# An antibody Fv against oxidized purine nucleoside triphosphate hydrolase

The target, a bacterial oxidized purine nucleoside triphosphate hydrolase: MQVPLLINDVDWNNWRPDDHAVLCFLRSDCRLLLIHKKRGLGKGKINGPGGRIEPGESARAAAIRETREEVGLTPIEPRARGELSFLFSSGYGMHVRVFFAERWSGELTETDEARPFWCPFSEIPYDRMWADDRLWLPQALQGHHFRGRFTFDGDTMLDYAIEPSAGGNQSR

The starting Fv, numbered sequentially along each chain: VH: EVQLQQSGAELVKPGASVKLSCTSSGFSLTTGILQWVKQRPEEGLEWIGRIKTGSGEIKYDPKFQGKATITVDTSSNTAYLQLNSLTSEDTALYYCTRIEMWRGPMMSYWGQGTLVTVSA VL: DIQMTQSPASLSASVGETVTITCRASGNIGATLSWFQQKQGKSPQLLVYSASNLADGVPSRFSGSGSGTQYSLKINSLQPEDFGTYYCQHSSMNGDTFGGGTKLEIK

Predicted complex (target, then binder):
């Protein structure tokens, strides 16, 4: 019987996620595109656009597809900025690749999945986002590459480790 | 639309084996967790075990060690539960199920169940 | 291994009443507790995950609460469609455990 999971108690070298997902942040003029999730993944919280990677799909392709589906915009040349690994006390694991894009096509649209809004960096509502976001998103906005590892019990973050990572080698 | 479609009812003799199938549509069994659950008539739910389909890691409840074998064929997107050395205690409805979690509501998908009847 | 003790085993109530079902774990399970509803002849359906979060599409008259070893499912203003059997479930890295179930009958 042990609810708390500490980062150092997890064998990350042999860890395999059960699911793979992406986040794709669009940015312009020190503003970040965020969404109110209406349904499904992230309902009740503010998130970036994103979702699960489909079989046979690259992380970059998933980032583009999910952004188009949720908010009507097609990111142009999204760049990988980092990755996040989540292990829940239930044993469920999720790996997330994080992308940023400064250019896009299409028209910003409210969909059945999400209501988008532009948010100044200084006003990002971390208290309405997942608990980990405040730990890595500020440095990602400064252009830093990162790798984050997190343990959760439900919505409660138990432990974390964040480290810089080599830039540019995560574009796939 | 995510669906788990299970094979049809089985009538088997004591001592025999049976292999049940669970075919996924709407998501791939190349990743994620698929689980099997037993429900005897007029009784509760019992967890049999699960497979993490990406790594192949399997765990069983100790009561089902040696009784149950879980496998997955990713090319047909189908999971299997084999039950060995059947007795009357194995007469039950068997469900396959999948959960999804993180950054959203937990989603729980269940097959329709396969009835196995062990009859002397 | 964690044992889940669910009570009561059966319960009768009238439409419009509020009922509470409890689940006790043999050790601290944190937020790794779910509630399922199983209607006669149907597969179980998720109602509550992570102890207190409603699953998508579940009416707000359902609520989950609890922490540590004590958990409850509350149904306010009971409706005819709410009868069936309710199960709690704990999930861990070592596997899952279901409670024994609560059969809810509408008077």
């Amino acid at each position: 019987m042990q609810v708390p999971l500490l980062i150092n108690d997890v064998d990350w070298n042999n860890w395999r996620p059960d699911d793979h997902a992406v986040l794709c942040f669009l940015r312009s003029d020190c503003r970040l595109l965020l969404i109110h999730k209406k349904r499904g993944l992230g309902k009740g919280k503010i998130n970036g656009p994103g979702g699960r990677i489909e079989p046979g799909e690259s992380a970059r392709a998933a980032a583009i597809r999910e952004t188009r589906e949720e908010v009507g915009l097609t990111p142009i040349e999204p760049r990988a900025r980092g990755e996040l690994s989540f292990l829940f006390s239930s044993g469920y694991g999720m790996h997330v690749r994080v992308f940023f894009a400064e250019r896009w096509s299409g028209e910003l649209t409210e969909t059945d999945e999400a209501r988008p809004f532009w948010c100044p960096f200084s006003e990002i509502p971390y208290d309405r986002m997942w608990a980990d976001d405040r730990l890595w998103l500020p440095q990602a906005l400064q252009g830093h590459h990162f790798r984050g590892r997190f343990t959760f019990d439900g919505d409660t973050m138990l432990d974390y480790a964040i480290e810089p990572s080599a830039g540019g080698n995560q574009s796939r | 639309e995510v669906q788990l479609q299970q094979s049809g009812a089985e009538l088997v003799k004591p001592g025999a084996s049976v292999k049940l199938s669970c075919t996924s549509s709407g998501f791939s069994l190349t990743t994620g967790i698929l689980q099997w659950v037993k429900q005897r008539p007029e009784e509760g739910l019992e967890w049999i075990g699960r497979i993490k389909t990406g790594s192949g890691e399997i765990k069983y409840d100790p009561k089902f060690q040696g009784k149950a074998t879980i496998t997955v064929d990713t090319s047909s997107n189908t999971a299997y539960l084999q039950l060995n050395s059947l007795t009357s205690e194995d007469t039950a409805l068997y469900y396959c199920t999948r959960i999804e979690m993180w950054r959203g509501p937990m989603m729980s998908y269940w097959g329709q169940g396969t009835l196995v009847t062990v009859s002397a | 291994d964690i044992q889940m003790t669910q009570s009561p085993a059966s319960l009768s109530a009238s439409v419009g009443e509020t009922v509470t079902i409890t689940c006790r774990a043999s050790g601290n399970i944190g937020a790794t507790l779910s509630w399922f509803q199983q209607k006669q002849g149907k597969s179980p359906q998720l109602l509550v995950y992570s102890a207190s979060n409603l699953a998508d599409g579940v009416p707000s008259r359902f609520s989950g609460s609890g922490s540590g070893t004590q958990y409850s499912l509350k149904i306010n203003s009971l409706q005819p469609e709410d009868f069936g059997t309710y199960y709690c479930q704990h999930s861990s890295m070592n596997g899952d455990t279901f409670g024994g179930g609560t059969k809810l009958e509408i008077k």

All structures and binding outcomes here were estimated computationally, and none has been measured.

## The H1 and L1 loops

With heavy-chain G32S and light-chain T32P, affinity was estimated to be higher than that of the starting design. The serine lost the glycine's backbone hydrogen bond to target D18, while the proline rested on target S90, where threonine had met S89. The pose shifted: heavy-chain W102 gained hydrogen bonds to target D19 and Y92, and heavy-chain M101 formed a backbone hydrogen bond with target L41. Losses included the salt bridge from heavy-chain R98 to target D19. This design could not separate the edits, and both were carried forward.

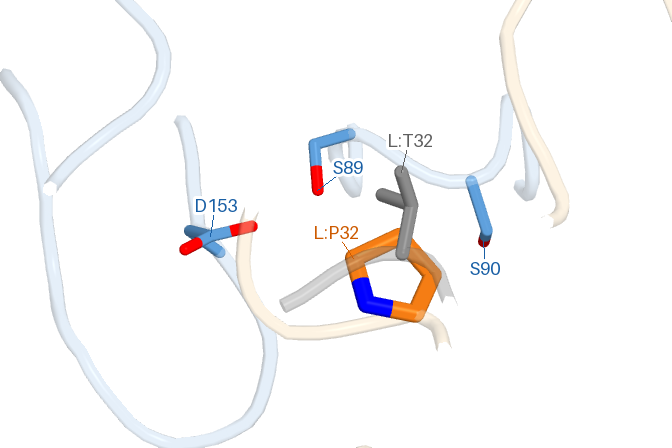
Light-chain T32P near target S89, S90 and D153, with the old side chain gray, the new one orange and target residues blue. These views use one predicted model apiece and draw its polar contacts as dashes; a bond that most other predictions lack is treated as absent in the text.

## The heavy-chain loops

Consider heavy-chain S32G with W102F, which was predicted to worsen binding greatly. S32 had only grazed target D18, but W102, in H3, had packed against target A21, L41, G51, R52 and M94 besides making its hydrogen bonds. No reliable pose emerged afterward. Phenylalanine is smaller and lacks the indole NH, a plausible cause, although either edit could have contributed. Neither was kept.

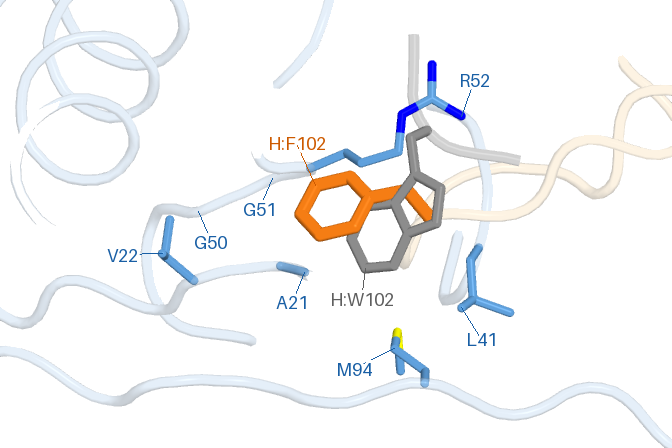
Heavy-chain W102F laid onto the earlier pose, near target A21, L41, G51, R52 and M94.

As modelled, heavy-chain G54R would make binding much weaker than in the best design so far. This H2 glycine had lain just within reach of target R16, and the variant could not be placed with confidence. Arginine may have crowded the site, repelled R16 or strained a turn suited to glycine.

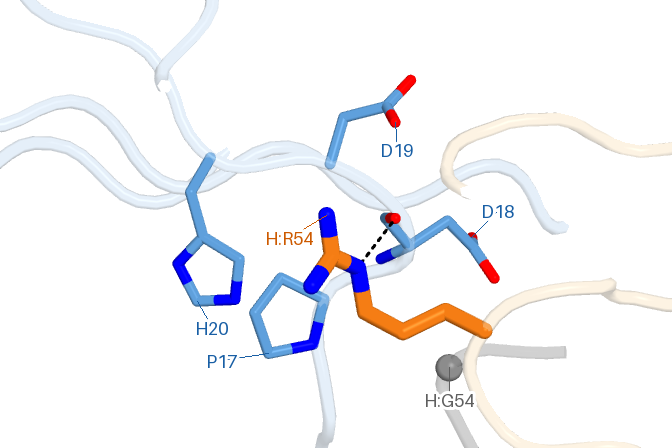
Heavy-chain G54R near target P17, D18, D19 and H20.

For heavy-chain S32G with G54R, the predicted binding outlook was strongly negative. The light contacts with target D18 and R16 gave way to an uncertain pose. Since G54R had done as much alone, this design said little about S32G, and both edits were set aside.

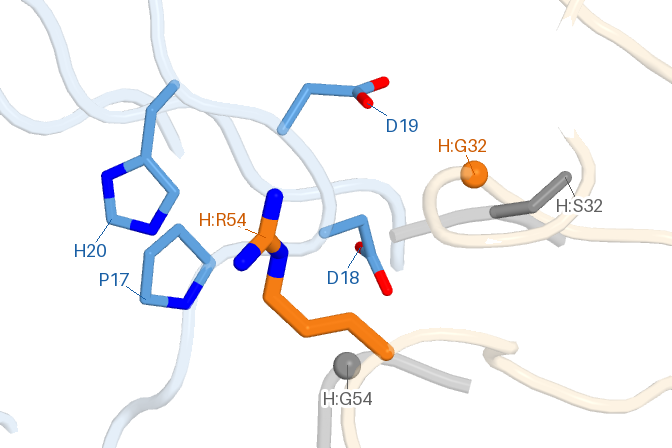
Heavy-chain G54R and S32G near target P17, D18, D19 and H20.

## The L1 and L3 loops

When light-chain G30H was introduced, the computed complex was far weaker. The L1 glycine had brushed target V3 and D153, whereas histidine left no dependable pose. There may have been too little room for a ring, and glycine stayed.

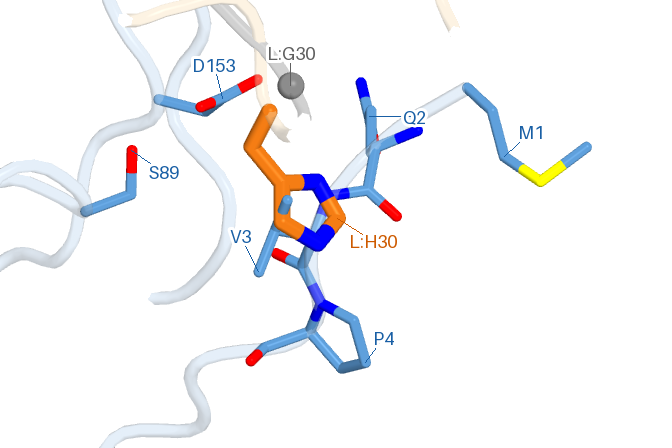
Light-chain G30H laid onto the earlier pose, near target V3, S89 and D153.

The sequence containing light-chain M93L was predicted to bind about as tightly as the best design so far. Leucine in L3 packed against target L87 and G91 just as methionine had, suggesting that either hydrophobic side chain could cover this patch. Methionine was retained.

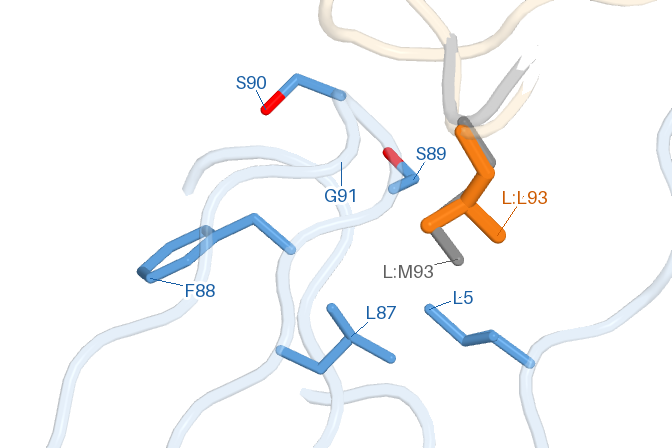
Light-chain M93L near target L87, S90 and G91.

## H3 and the surrounding loops

The affinity of the variant with heavy-chain E100D and G104F was estimated to be far lower. In H3, E100 had only skimmed target R52, and G104 had lain close to target R39, G40 and E113. The new pose was unreliable. A shorter acid might have fallen short of R52, or the phenyl ring might have collided with the target loop, but the effects were not separable. Both edits were dropped.

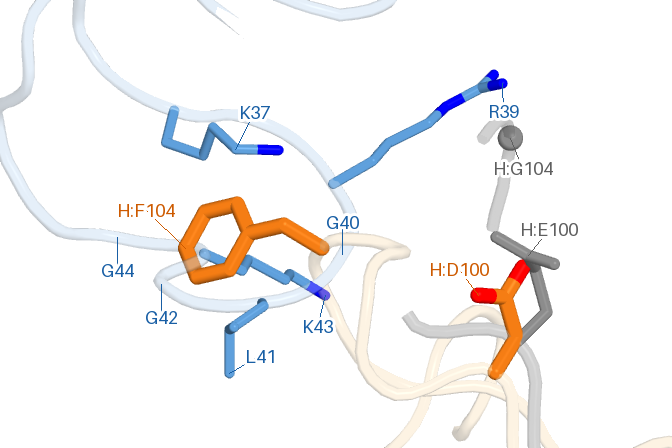
Heavy-chain G104F and E100D laid onto the earlier pose, near target R39, G40 and L41.

Heavy-chain S28F with light-chain S50N was expected to worsen binding sharply. The H1 phenylalanine packed against target P55, which serine had scarcely reached, while the L2 position remained marginal to target G154. Elsewhere, heavy-chain M101 lost its backbone hydrogen bond to target L41, and heavy-chain W102 lost its packing on L41 and its hydrogen bond to D19. The local gain apparently did not repay these H3 losses, whichever edit caused them, and neither was kept.

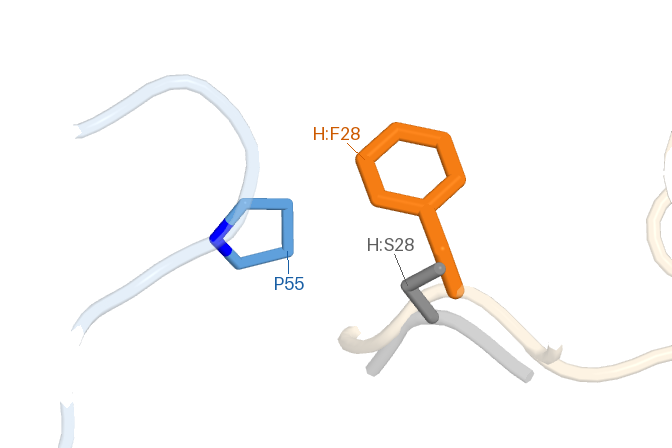
Heavy-chain S28F beside target P55, with the old binder laid onto the new pose.

On this prediction, light-chain A31Q would make binding little different. Glutamine preserved the backbone hydrogen bond and packing with target D153 and also reached G154. A bond made by the main chain can survive a change of side chain, which may explain this tolerance in L1. Alanine stayed.

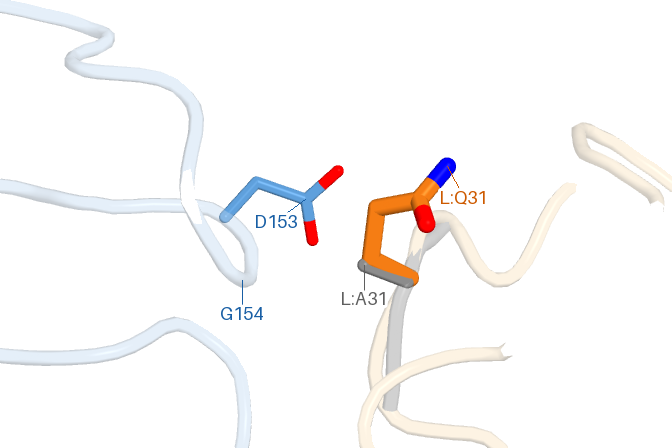
Light-chain A31Q beside target D153 and G154.

The computed binding outlook for heavy-chain P105A was very unfavorable. Proline had lightly touched target R39, whereas alanine packed on L41 in a shifted pose. Heavy-chain W102 and R103 gained packing on target W130, but W102 lost its contact with R52 and its hydrogen bond to D19, and heavy-chain M101 lost its backbone bond to L41. The proline, which was retained, probably held H3 in shape.

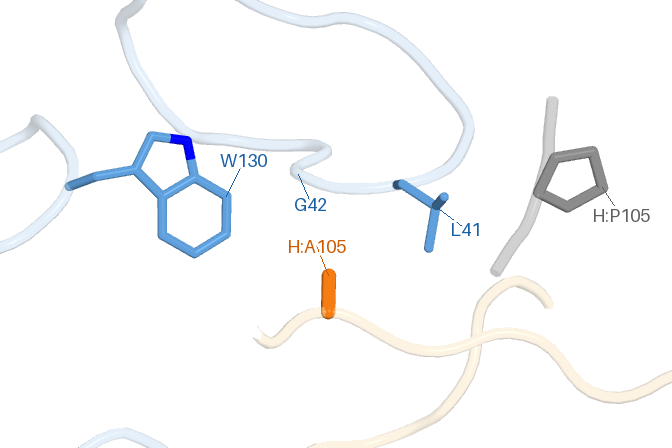
Heavy-chain P105A near target L41, G42 and W130, with the old binder laid onto the new pose.

## The light-chain loops and the base of H3

With light-chain I29L introduced, the modelled complex was much weaker. Isoleucine had made only glancing contact with target V3, yet leucine yielded no trustworthy pose. The contacts did not explain this, though altered branching may have disturbed L1 from within. Isoleucine stayed.

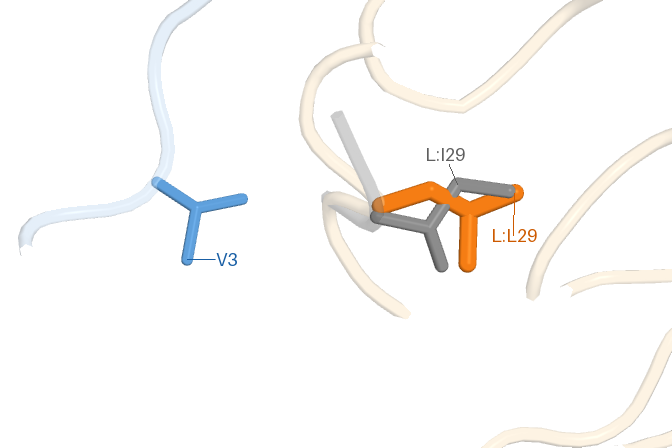
Light-chain I29L laid onto the earlier pose, beside target V3.

The sequence containing heavy-chain R98S and light-chain L54Y was predicted to bind far more loosely. R98, at the base of H3, had sat near the like-charged target R52, and L54, in L2, had grazed target K43. The variant had no well-defined pose. Any relief of repulsion was apparently outweighed, perhaps by lost support for H3 or by the tyrosine's bulk. Both edits were discarded.

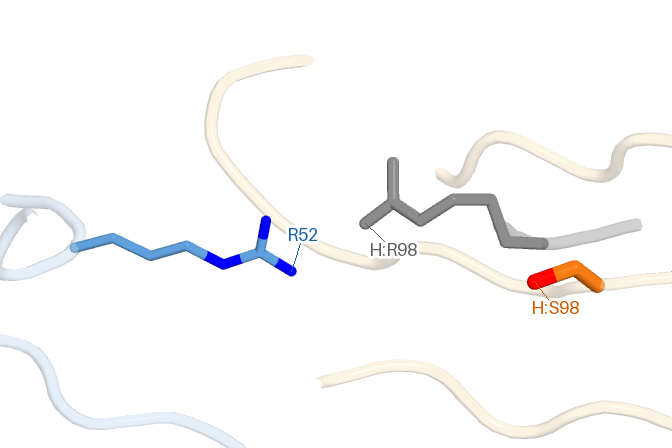
Heavy-chain R98S near target R52.

The affinity of the light-chain S91F variant was estimated to be far below that of the best design so far. The L3 serine had packed against target S90, and with phenylalanine the pose became uncertain. So large a ring probably did not fit, and serine was retained.

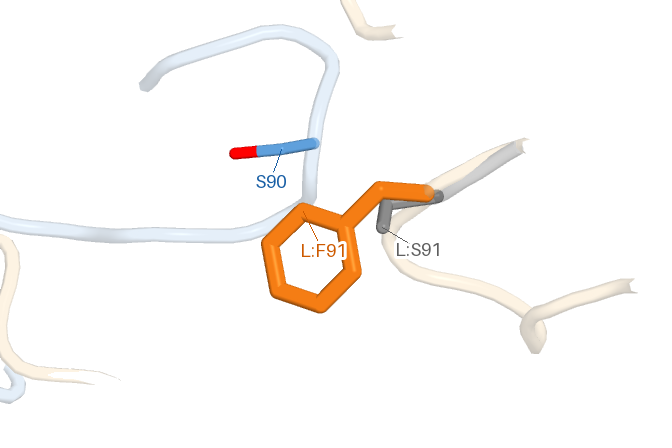
Light-chain S91F laid onto the earlier pose, beside target S90.

## H1 and H3 around target D19

Consider heavy-chain S32G alone, which was predicted to improve binding greatly. Where serine had hardly touched target D18, glycine restored the backbone hydrogen bond. Heavy-chain T31 also gained a hydrogen bond to target D19, and light-chain D56 packed against target R39. Glycine probably let the H1 backbone approach more closely. This became the best design so far, and it implied that the earlier losses in designs containing S32G arose from W102F and G54R.

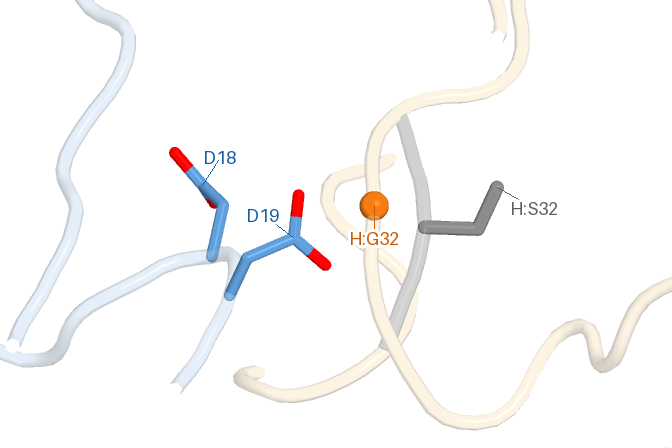
Heavy-chain S32G beside target D18 and D19.

As computed, heavy-chain W102I would make binding much weaker. Tryptophan had hydrogen-bonded to target D19 and Y92 and packed among A21, L41, G51, R52 and M94, while isoleucine gave no credible pose. Together with W102F, this suggested that hydrophobicity was not enough without the indole's size or its hydrogen bonding. Tryptophan stayed.

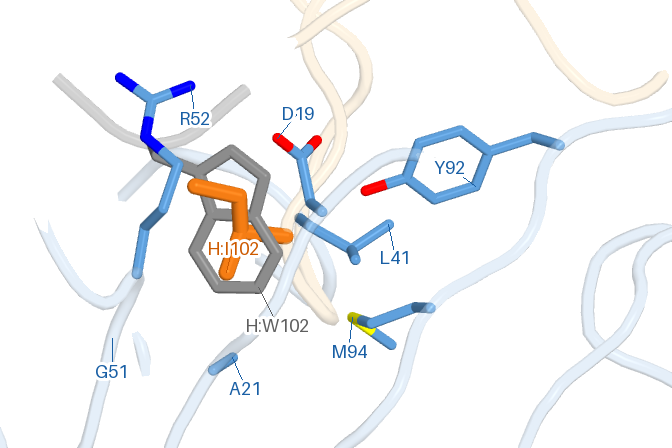
Heavy-chain W102I laid onto the earlier pose, among target D19, A21, L41, G51, R52, Y92 and M94.

## What the target wants from a binder

The best design overall: VH: EVQLQQSGAELVKPGASVKLSCTSSGFSLTTGILQWVKQRPEEGLEWIGRIKTGSGEIKYDPKFQGKATITVDTSSNTAYLQLNSLTSEDTALYYCTRIEMWRGPMMSYWGQGTLVTVSA VL: DIQMTQSPASLSASVGETVTITCRASGNIGAPLSWFQQKQGKSPQLLVYSASNLADGVPSRFSGSGSGTQYSLKINSLQPEDFGTYYCQHSSMNGDTFGGGTKLEIK

It had a confidently modelled interface and was predicted to bind far better than the start. Because heavy-chain position 32 had returned to glycine, the sole net edit was light-chain T32P, which therefore accounted for the gain. The proline packed on target S89 and S90 and may have stiffened L1.

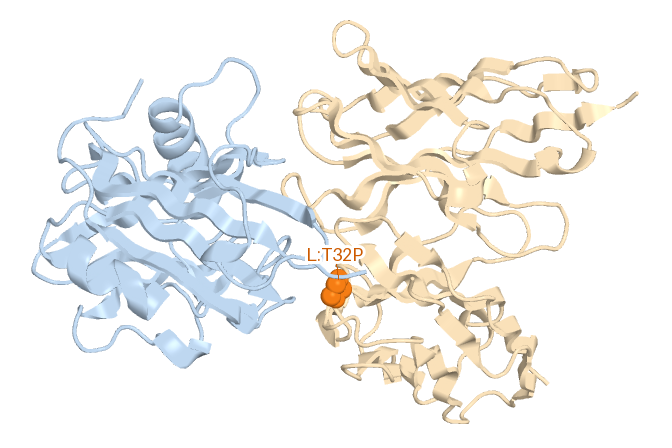
The whole final complex, with the target pale blue, the binder pale orange and light-chain T32P as orange spheres.

On the heavy chain, the predictions favored tryptophan at 102 for the site around target D19, L41 and Y92, glycine at 32 for the backbone bond to target D18, and proline at 105, probably to shape H3. On the light chain, they favored proline at 32 and a small residue at 91 against target S90, with isoleucine at 29. Light-chain 93 accepted methionine or leucine, and 31 accepted alanine or glutamine.

The final model also held salt bridges from heavy-chain K52, E100 and R103 to target D18, R52 and E54, respectively, and from light-chain D56 to target K43, although none was tested in isolation.

The predictions argued against bulky replacements for heavy-chain G54 and light-chain G30, and against new packing gained at the cost of H3's hold on target D19 and L41. A residue that made little contact with the target was not necessarily free to change.